Designing a minibinder against an Elusimicrobiota AB hydrolase

A tryptophan sat on a helix among valines, an isoleucine and an alanine, offering its broad ring to any approaching binder. It marked our site on the target, an AB hydrolase-1 domain-containing protein from unclassified Elusimicrobiota. All structures and binding effects here were inferred by computation, and none was observed experimentally.

The target sequence, possibly one domain of the protein, was: MKFVFLPGMDGTGMLFEPLTRIWPKKEPPPVVISYPSDRFLNYDELDRYVRPKLPTDEPYVLVAESFGGPLAMRIAADKPPRLRGLVLSATFVRNPKGWIGTLGDFIVGPYLFRQPYFNIVGRWVMQAQGLPGWQIDFLLQAMGHDRPEILAARLKEALEVDALADLKNCPVPVLCLYAERDLLVSKRCRELIGEATPNVRLVGFDTPHFLLQAKPAEALHEIQAFTQALGK

The starting minibinder, 82 residues long, was: RIIHDPKEFRFYMLMGFAMWKNFKDLSPEEFERLFNKLLNHPDPREGVLKHKDEFNITEEQLRGFLEDLREADRRIAEDDDD

Here is the predicted structure of the unmutated complex.
């Protein structure tokens, strides 16, 4: 089974490395689709950007993390011919409007993501969730790949999105991996995922938001079990 | 320290932004030191008053910061996320 990975807000795909490093060598190598680092693409534009890169002649599963979740839901709603399953990690169909109100004027420009401020507050954001120093450094490096304007625009896009209709139209089984200690994606977000489609399995991880980096072996196990059920 | 309450987490994020907005004369090192002092204080409003002279915070800067913290409280109180 081929797997296609859609990144979170960093857009690089490097955050999948702890999982792809342990990927079974007998399986096709995972495909990671990065987003442009030189310009902002909204979810409609990302859908058009990613779609030509999807397999056309072999079955595949989409794996999306956080920001990438609504993108994967939109792709799945278009019913691409070889898609067999959707894995959603630490993500949402929509965010509560309170988050937009909370962050409001603070995300109008790129200032939230400009150095040196971002390293100070962003490091705290990750420390407050209990992430170890090596994982914090890894996440900050990935986010540092993008210009602050792009990160701010991606955050705004994610806060304003409503992909509920897209997920309701998803024609394939869904595996939702969620982080039980997630301060960024609320419990209500995963409840909406569970309500949107009858063909969903929800699996909780005792981790902060970045569960694929914290427990890659456990995540791989759940993905393998999900894939085996698809093969019938 | 580890934060378990999403509303508390959002407040401290907005506190960091309020510091950046109002205390523009701080070096990155001074910003980080003050941020950590406020995070560790039971009430950041009292914490900033305790440390304002050490960081040369003006009355205008202090007023702006305290107003932004009141706005943060209001926004979080209107939040029905959790």
């Amino acid at each position: 089974m081929k797997f296609v990975f859609l990144p979170g807000m960093d857009g690089t795909g490097m955050l999948f490395e702890p999982l792809t490093r342990i990927w079974p060598k007998k399986e096709p190598p995972p495909v990671v689709i990065s987003y442009p680092s030189d310009r902002f693409l909204n979810y409609d534009e990302l859908d058009r950007y990613v779609r030509p890169k999807l397999p056309t002649d072999e079955p595949y599963v989409l794996v999306a993390e956080s920001f990438g979740g609504p993108l994967a839901m939109r792709i799945a709603a278009d019913k691409p011919p070889r898609l067999r399953g959707l894995v959603l990690s630490a993500t949402f169909v929509r965010n509560p409007k309170g988050w937009i109100g909370t962050l409001g004027d603070f995300i109008v420009g790129p200032y939230l993501f400009r150095q040196p401020y971002f390293n100070i507050v962003g490091r705290w954001v990750m420390q407050a969730q209990g992430l170890p120093g090596w994982q914090i450094d890894f996440l900050l490096q990935a986010m540092g790949h993008d210009r602050p304007e792009i990160l701010a625009a991606r955050l705004k896009e994610a806060l304003e999105v409503d992909a509920l209709a897209d997920l309701k139209n998803c024609p394939v089984p869904v595996l939702c991996l969620y982080a039980e200690r997630d301060l960024l994606v609320s419990k209500r977000c995963r409840e909406l995922i569970g309500e949107a489609t009858p063909n969903v399995r929800l699996v909780g991880f005792d981790t902060p938001h970045f569960l694929l980096q914290a427990k890659p072996a456990e995540a791989l196990h759940e993905i393998q079990a999900f894939t085996q059920a698809l093969g019938k | 320290r580890i934060i378990h309450d999403p509303k508390e987490f959002r407040f401290y994020m907005l506190m960091g932004f309020a510091m950046w907005k109002n205390f523009k004369d701080l070096s990155p090192e001074e910003f980080e030191r003050l941020f950590n002092k406020l995070l560790n204080h039971p009430d950041p409003r009292e914490g900033v008053l305790k440390h304002k002279d050490e960081f040369n915070i003006t009355e205008e800067q202090l007023r702006g910061f305290l107003e932004d913290l009141r706005e943060a409280d209001r926004r979080i109180a209107e939040d029905d996320d959790d």

At the start, binder residues I3, F9, Y12, F35 and L39 surrounded that tryptophan, target W124. The binder's first helix also reached target T102, F106 and Y111, its second lay along the target from P116 to W124, and its fourth met the stretch from G98 to D105.

1. The mutations R1->M/L39->K, at the binder's amino terminus and in helix 2, lowered predicted affinity. Position 1 only grazed target Q127 and A128 either way, and K39 rested on target W124 as the leucine had. Binder F9 gained a contact with target Q129. A charge beside the tryptophan may have been unfavorable, but neither mutation was tested alone.

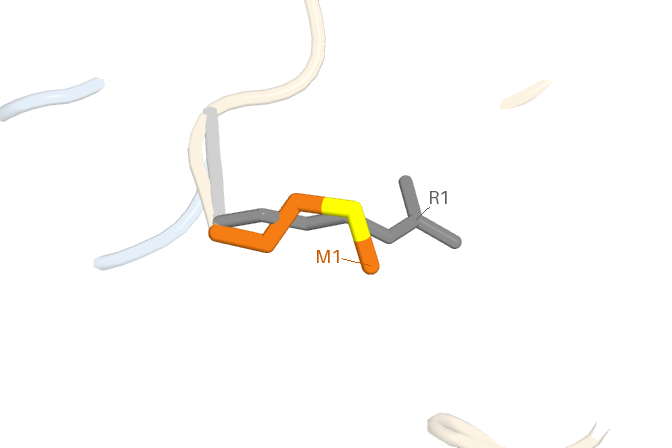
R1->M is shown with the old side chain gray and the new one orange; target residues, blue in close-ups, were too distant to draw. Here and below, any dashes link polar atoms that lie close in one sampled model; some don't hold up in repeat predictions, and the text doesn't count them.

2. With E32->Y, in helix 2, predicted affinity stayed about level. Glutamate and tyrosine both leaned on target I120, so the ring apparently found nothing more to use. The starting design was kept.

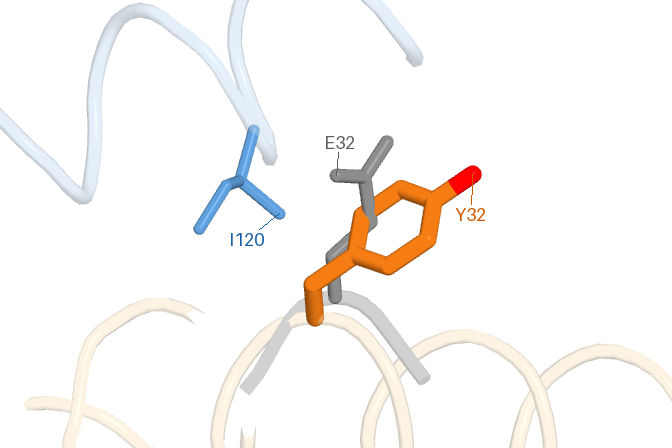
E32->Y is shown beside target I120.

3. Predicted affinity fell with F31->M/R75->H, in helices 2 and 4. Methionine kept the phenylalanine's contacts with target Y117 and I120 but missed V121. Histidine still touched target G101 and T102, without the longer arginine's hydrogen bonds to their backbone or its salt bridge to D105. Either set of losses could have been responsible.

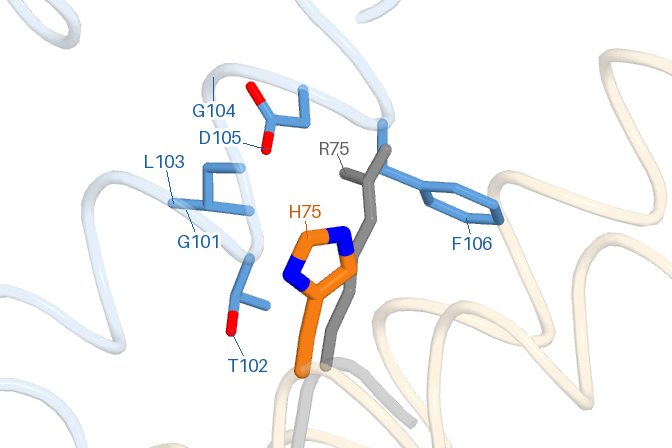
R75->H is shown with target G101 through F106.

4. The variant E32->L/R75->Y brought a fall in predicted affinity. Leucine scarcely reached target I120. Tyrosine lay against target G98, I100 and G101, giving up the arginine's polar bonds, while contacts along binder helix 1 rearranged. Losing those bonds was a plausible cost, though it could not be separated from the other changes.

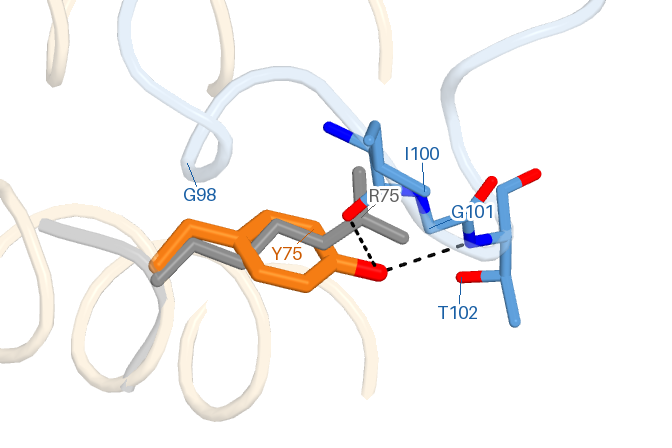
R75->Y is shown with target G98, I100, G101 and T102, the old binder laid onto the new pose.

5. L14->R, in helix 1, left predicted affinity essentially unchanged. Leucine had touched target T102 and F106; arginine kept T102, hydrogen-bonded to the G101 backbone and formed a salt bridge with D105. Meanwhile binder R75 lost its own bond to target G101, so gains and losses may have cancelled.

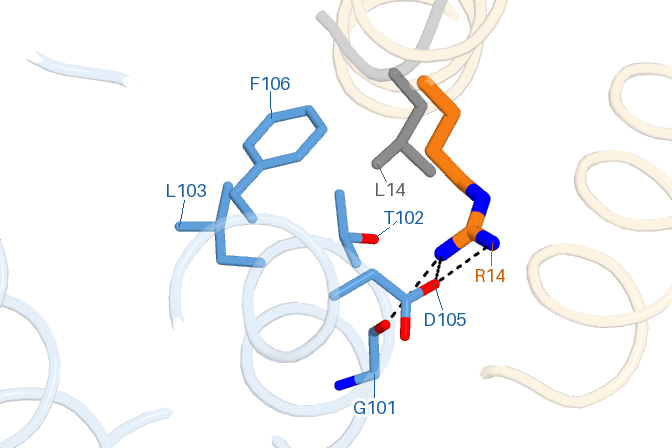
L14->R is shown near target G101, T102, D105 and F106.

6. With I3->V/L14->F, predicted affinity rose. In the opening loop, the smaller valine kept its packing and backbone hydrogen bond with target A128 but left W124. Phenylalanine kept target T102 and lost F106. These contacts did not explain the gain, and neither mutation could be credited alone. Both were carried forward in the best design so far.

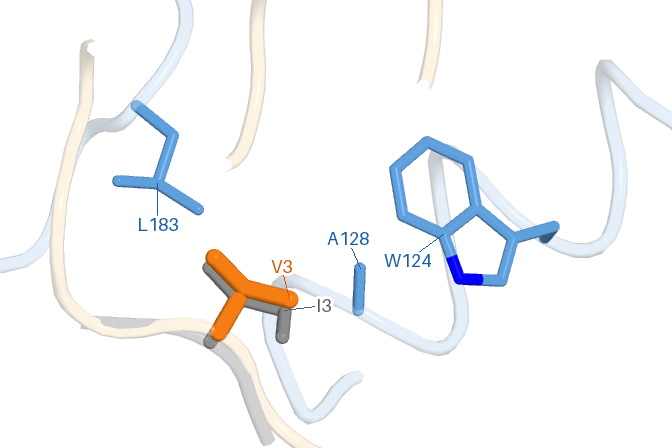
I3->V is shown with target W124, A128 and L183.

7. F35->M, in helix 2, made predicted affinity fall sharply. Phenylalanine had spanned target I120, V121 and W124, whereas methionine reached only the latter two. Since both side chains are nonpolar, this patch seemed to need the breadth and rigidity of a ring as well.

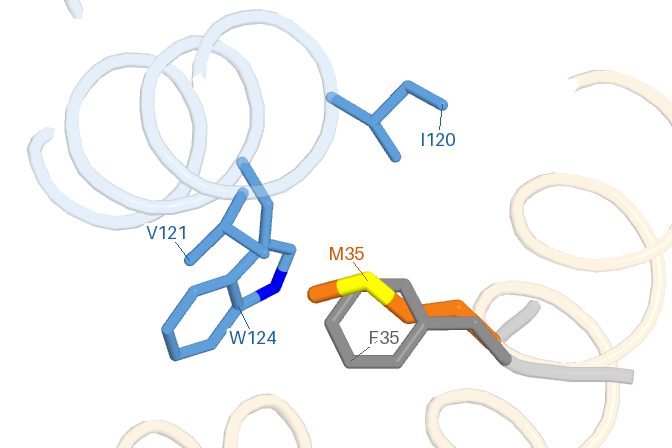
F35->M is shown against target I120, V121 and W124.

8. Predicted affinity fell steeply after R10->I, in helix 1. Arginine had only brushed target W99 and T102, yet the variant could not be placed reliably on the target. Such light contacts left the result unexplained, although a beta-branched residue may have suited the helix poorly.

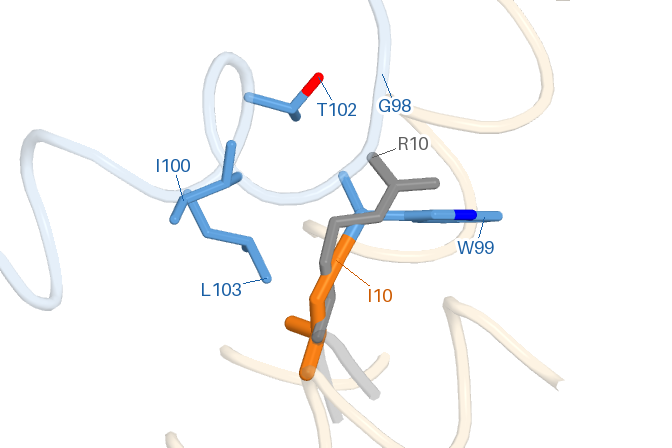
R10->I is shown near target W99, T102 and their neighbors.

9. The pair R1->Y/F14->H reduced predicted affinity. Position 1 still skimmed target Q127 and A128, histidine met target T102 as phenylalanine had, and binder F17 gained target Y111. The contacts offered no clear cause; perhaps the more polar ring fitted less well, but the tyrosine could also have mattered.

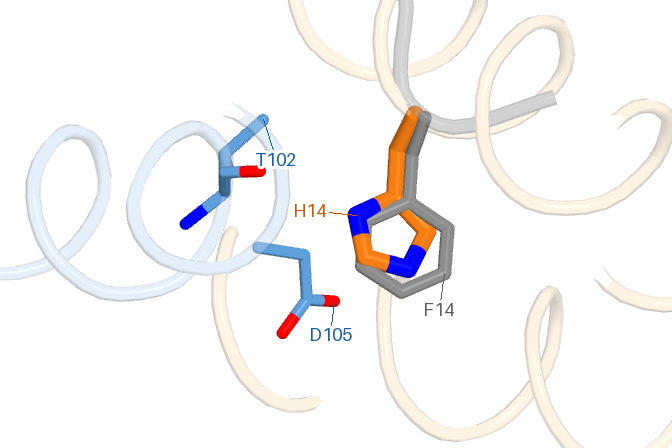
F14->H is shown with target T102 and D105.

10. F31->D/E32->R, at adjacent positions in helix 2, produced a large fall in predicted affinity. No dependable bound arrangement emerged. F31 had sat among target Y117, I120 and V121, and E32 against I120. Burying a short, charged aspartate in that greasy patch was the likelier problem, though the arginine was never tested separately.

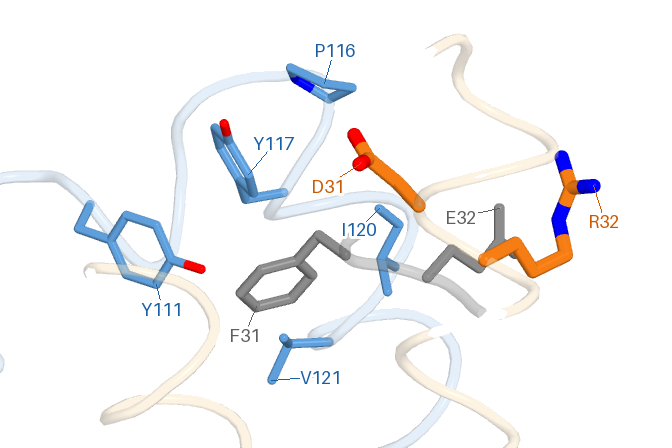
F31->D/E32->R is shown on the earlier design's pose, near target Y117, I120 and V121.

11. W20->Q, in helix 1, raised predicted affinity. Tryptophan had rested on target Y111 and Y117, while glutamine met L112 and Y117. Elsewhere, binder F14, P28 and D79 picked up target L103, Y117 and P96, respectively. A slimmer side chain may have let the surfaces settle together, and Q20 joined the best design so far.

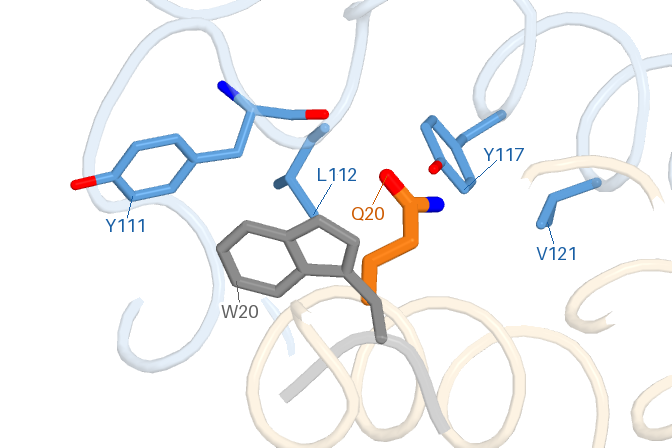
W20->Q is shown among target Y111, L112, Y117 and V121.

12. After I2->Q/D80->E, in the loops at either end, predicted affinity hardly moved. Glutamine touched target G130 just as isoleucine had. The aspartate's glancing contact with target R188 disappeared, and glutamate found no steady partner. Both positions appeared peripheral, and neither mutation was kept.

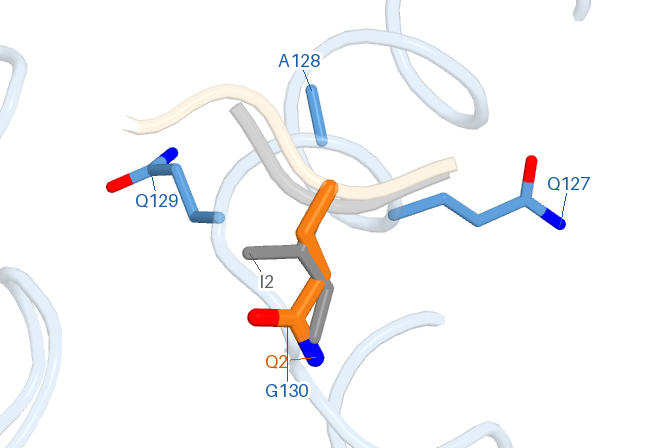
I2->Q is shown with target Q127 through G130.

13. With F35->R/R75->Y, predicted affinity fell a long way. R35 abandoned target V121 and W124 to touch I120 and hydrogen-bond to its backbone. Y75 lay on target G98, G101 and T102 but lost the hydrogen bond to G101 and the salt bridge to D105. Variant 7 suggested that removing F35 was costly, though both mutations may have contributed.

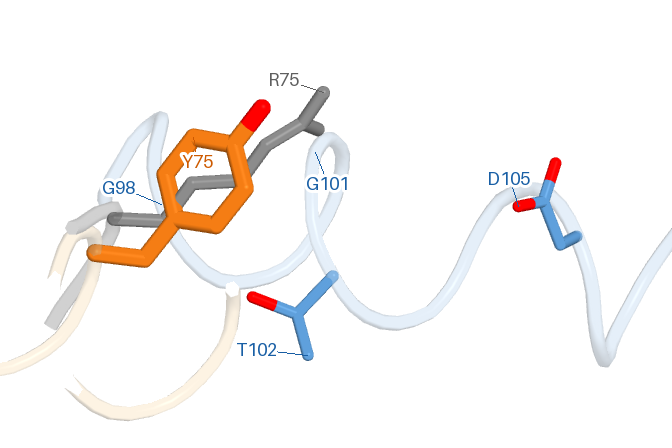
R75->Y is shown with target G98, G101, T102 and D105.

14. D80->E on its own left predicted affinity about the same. The longer acid traded a faint contact with target R188 for an equally faint one with K97, consistent with a loosely held tail. D80 stayed.

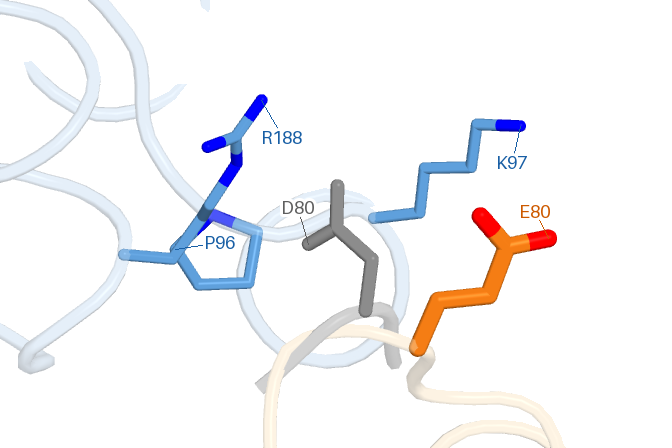
D80->E is shown near target P96, K97 and R188.

15. Predicted affinity dropped heavily with Y12->E/A18->P, both in helix 1, and the variant's placement became uncertain. Y12 had pressed against target W124, while A18 had only grazed target F106. Glutamate removed an aromatic partner of the tryptophan, and proline tends to break helices, so either could have done the damage.

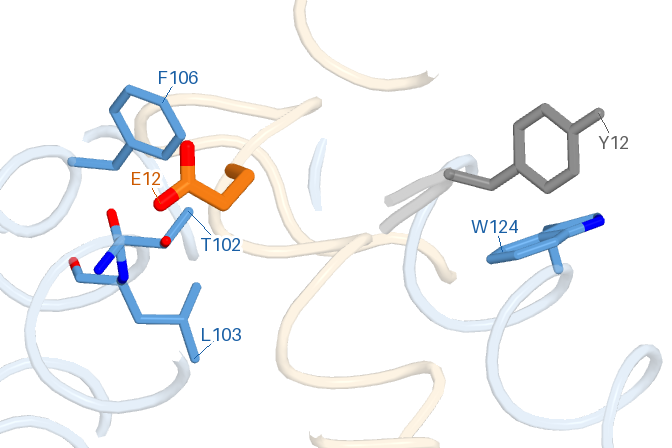
Y12->E is shown on the earlier design's pose, with target T102, L103, F106 and W124.

16. The variant F17->M/A72->I, in helices 1 and 4, brought a rise in predicted affinity. Phenylalanine had touched target L103, F106 and L112; methionine lay on I107 and L112. Position 72 exchanged a light touch on target T102 for light touches on L103 and F106. Binder Q20 gained hydrogen bonds to the backbone of target Y111 and L112, and packing against V121, although binder F14, K21 and R75 each lost some contact. The flexible methionine may have made room for Q20, but its effect was not isolated. Both mutations were kept.

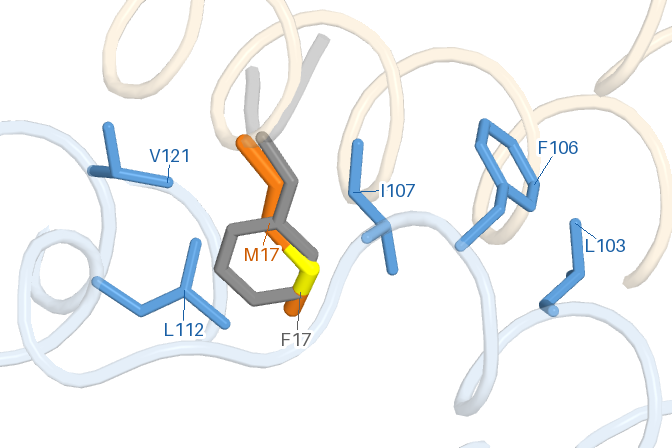
F17->M is shown among target L103, F106, I107, L112 and V121.

Variant 16 was the best design overall, carrying I3->V/L14->F/F17->M/W20->Q/A72->I. Its predicted affinity stood far above that of the start, and its interface was modelled with confidence. Its sequence was: RIVHDPKEFRFYMFMGMAMQKNFKDLSPEEFERLFNKLLNHPDPREGVLKHKDEFNITEEQLRGFLEDLREIDRRIAEDDDD

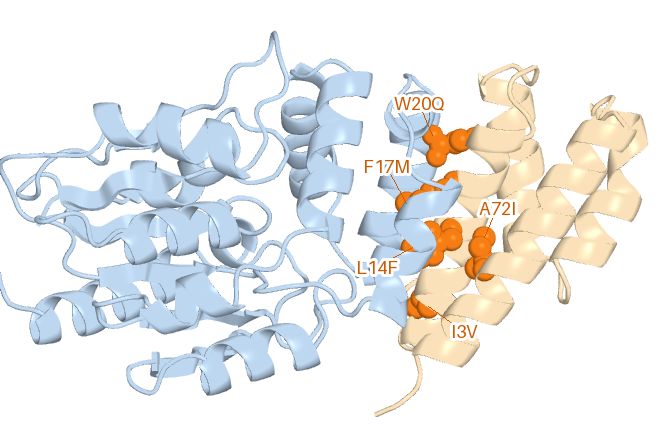
The final complex is shown with the target pale blue, the binder pale orange and the mutated side chains as orange spheres.

So what did this target want? The predictions favored aromatic cover for its helix from Y117 to A128: binder F31 on Y117, I120 and V121, binder F35 on V121 and W124, and binder F9 and Y12 around W124. The evidence was clearest for F35, while F9 was never varied. Beside them, binder V3 made a backbone hydrogen bond to target A128.

Across target L103, I107 and L112, the favored design placed nonpolar F14 and M17, followed by a slim, hydrogen-bonding Q20. It also retained arginine at binder positions 10 and 75, the latter bonding to the target's T102 backbone, though in the end without the D105 salt bridge. Binder positions 2, 32 and 80 tolerated some change. The predictions argued against replacing F35 or R10 and, less directly because the mutations came in pairs, against replacing R75, putting proline in helix 1, or placing charges at binder positions 12, 31, 35 and 39.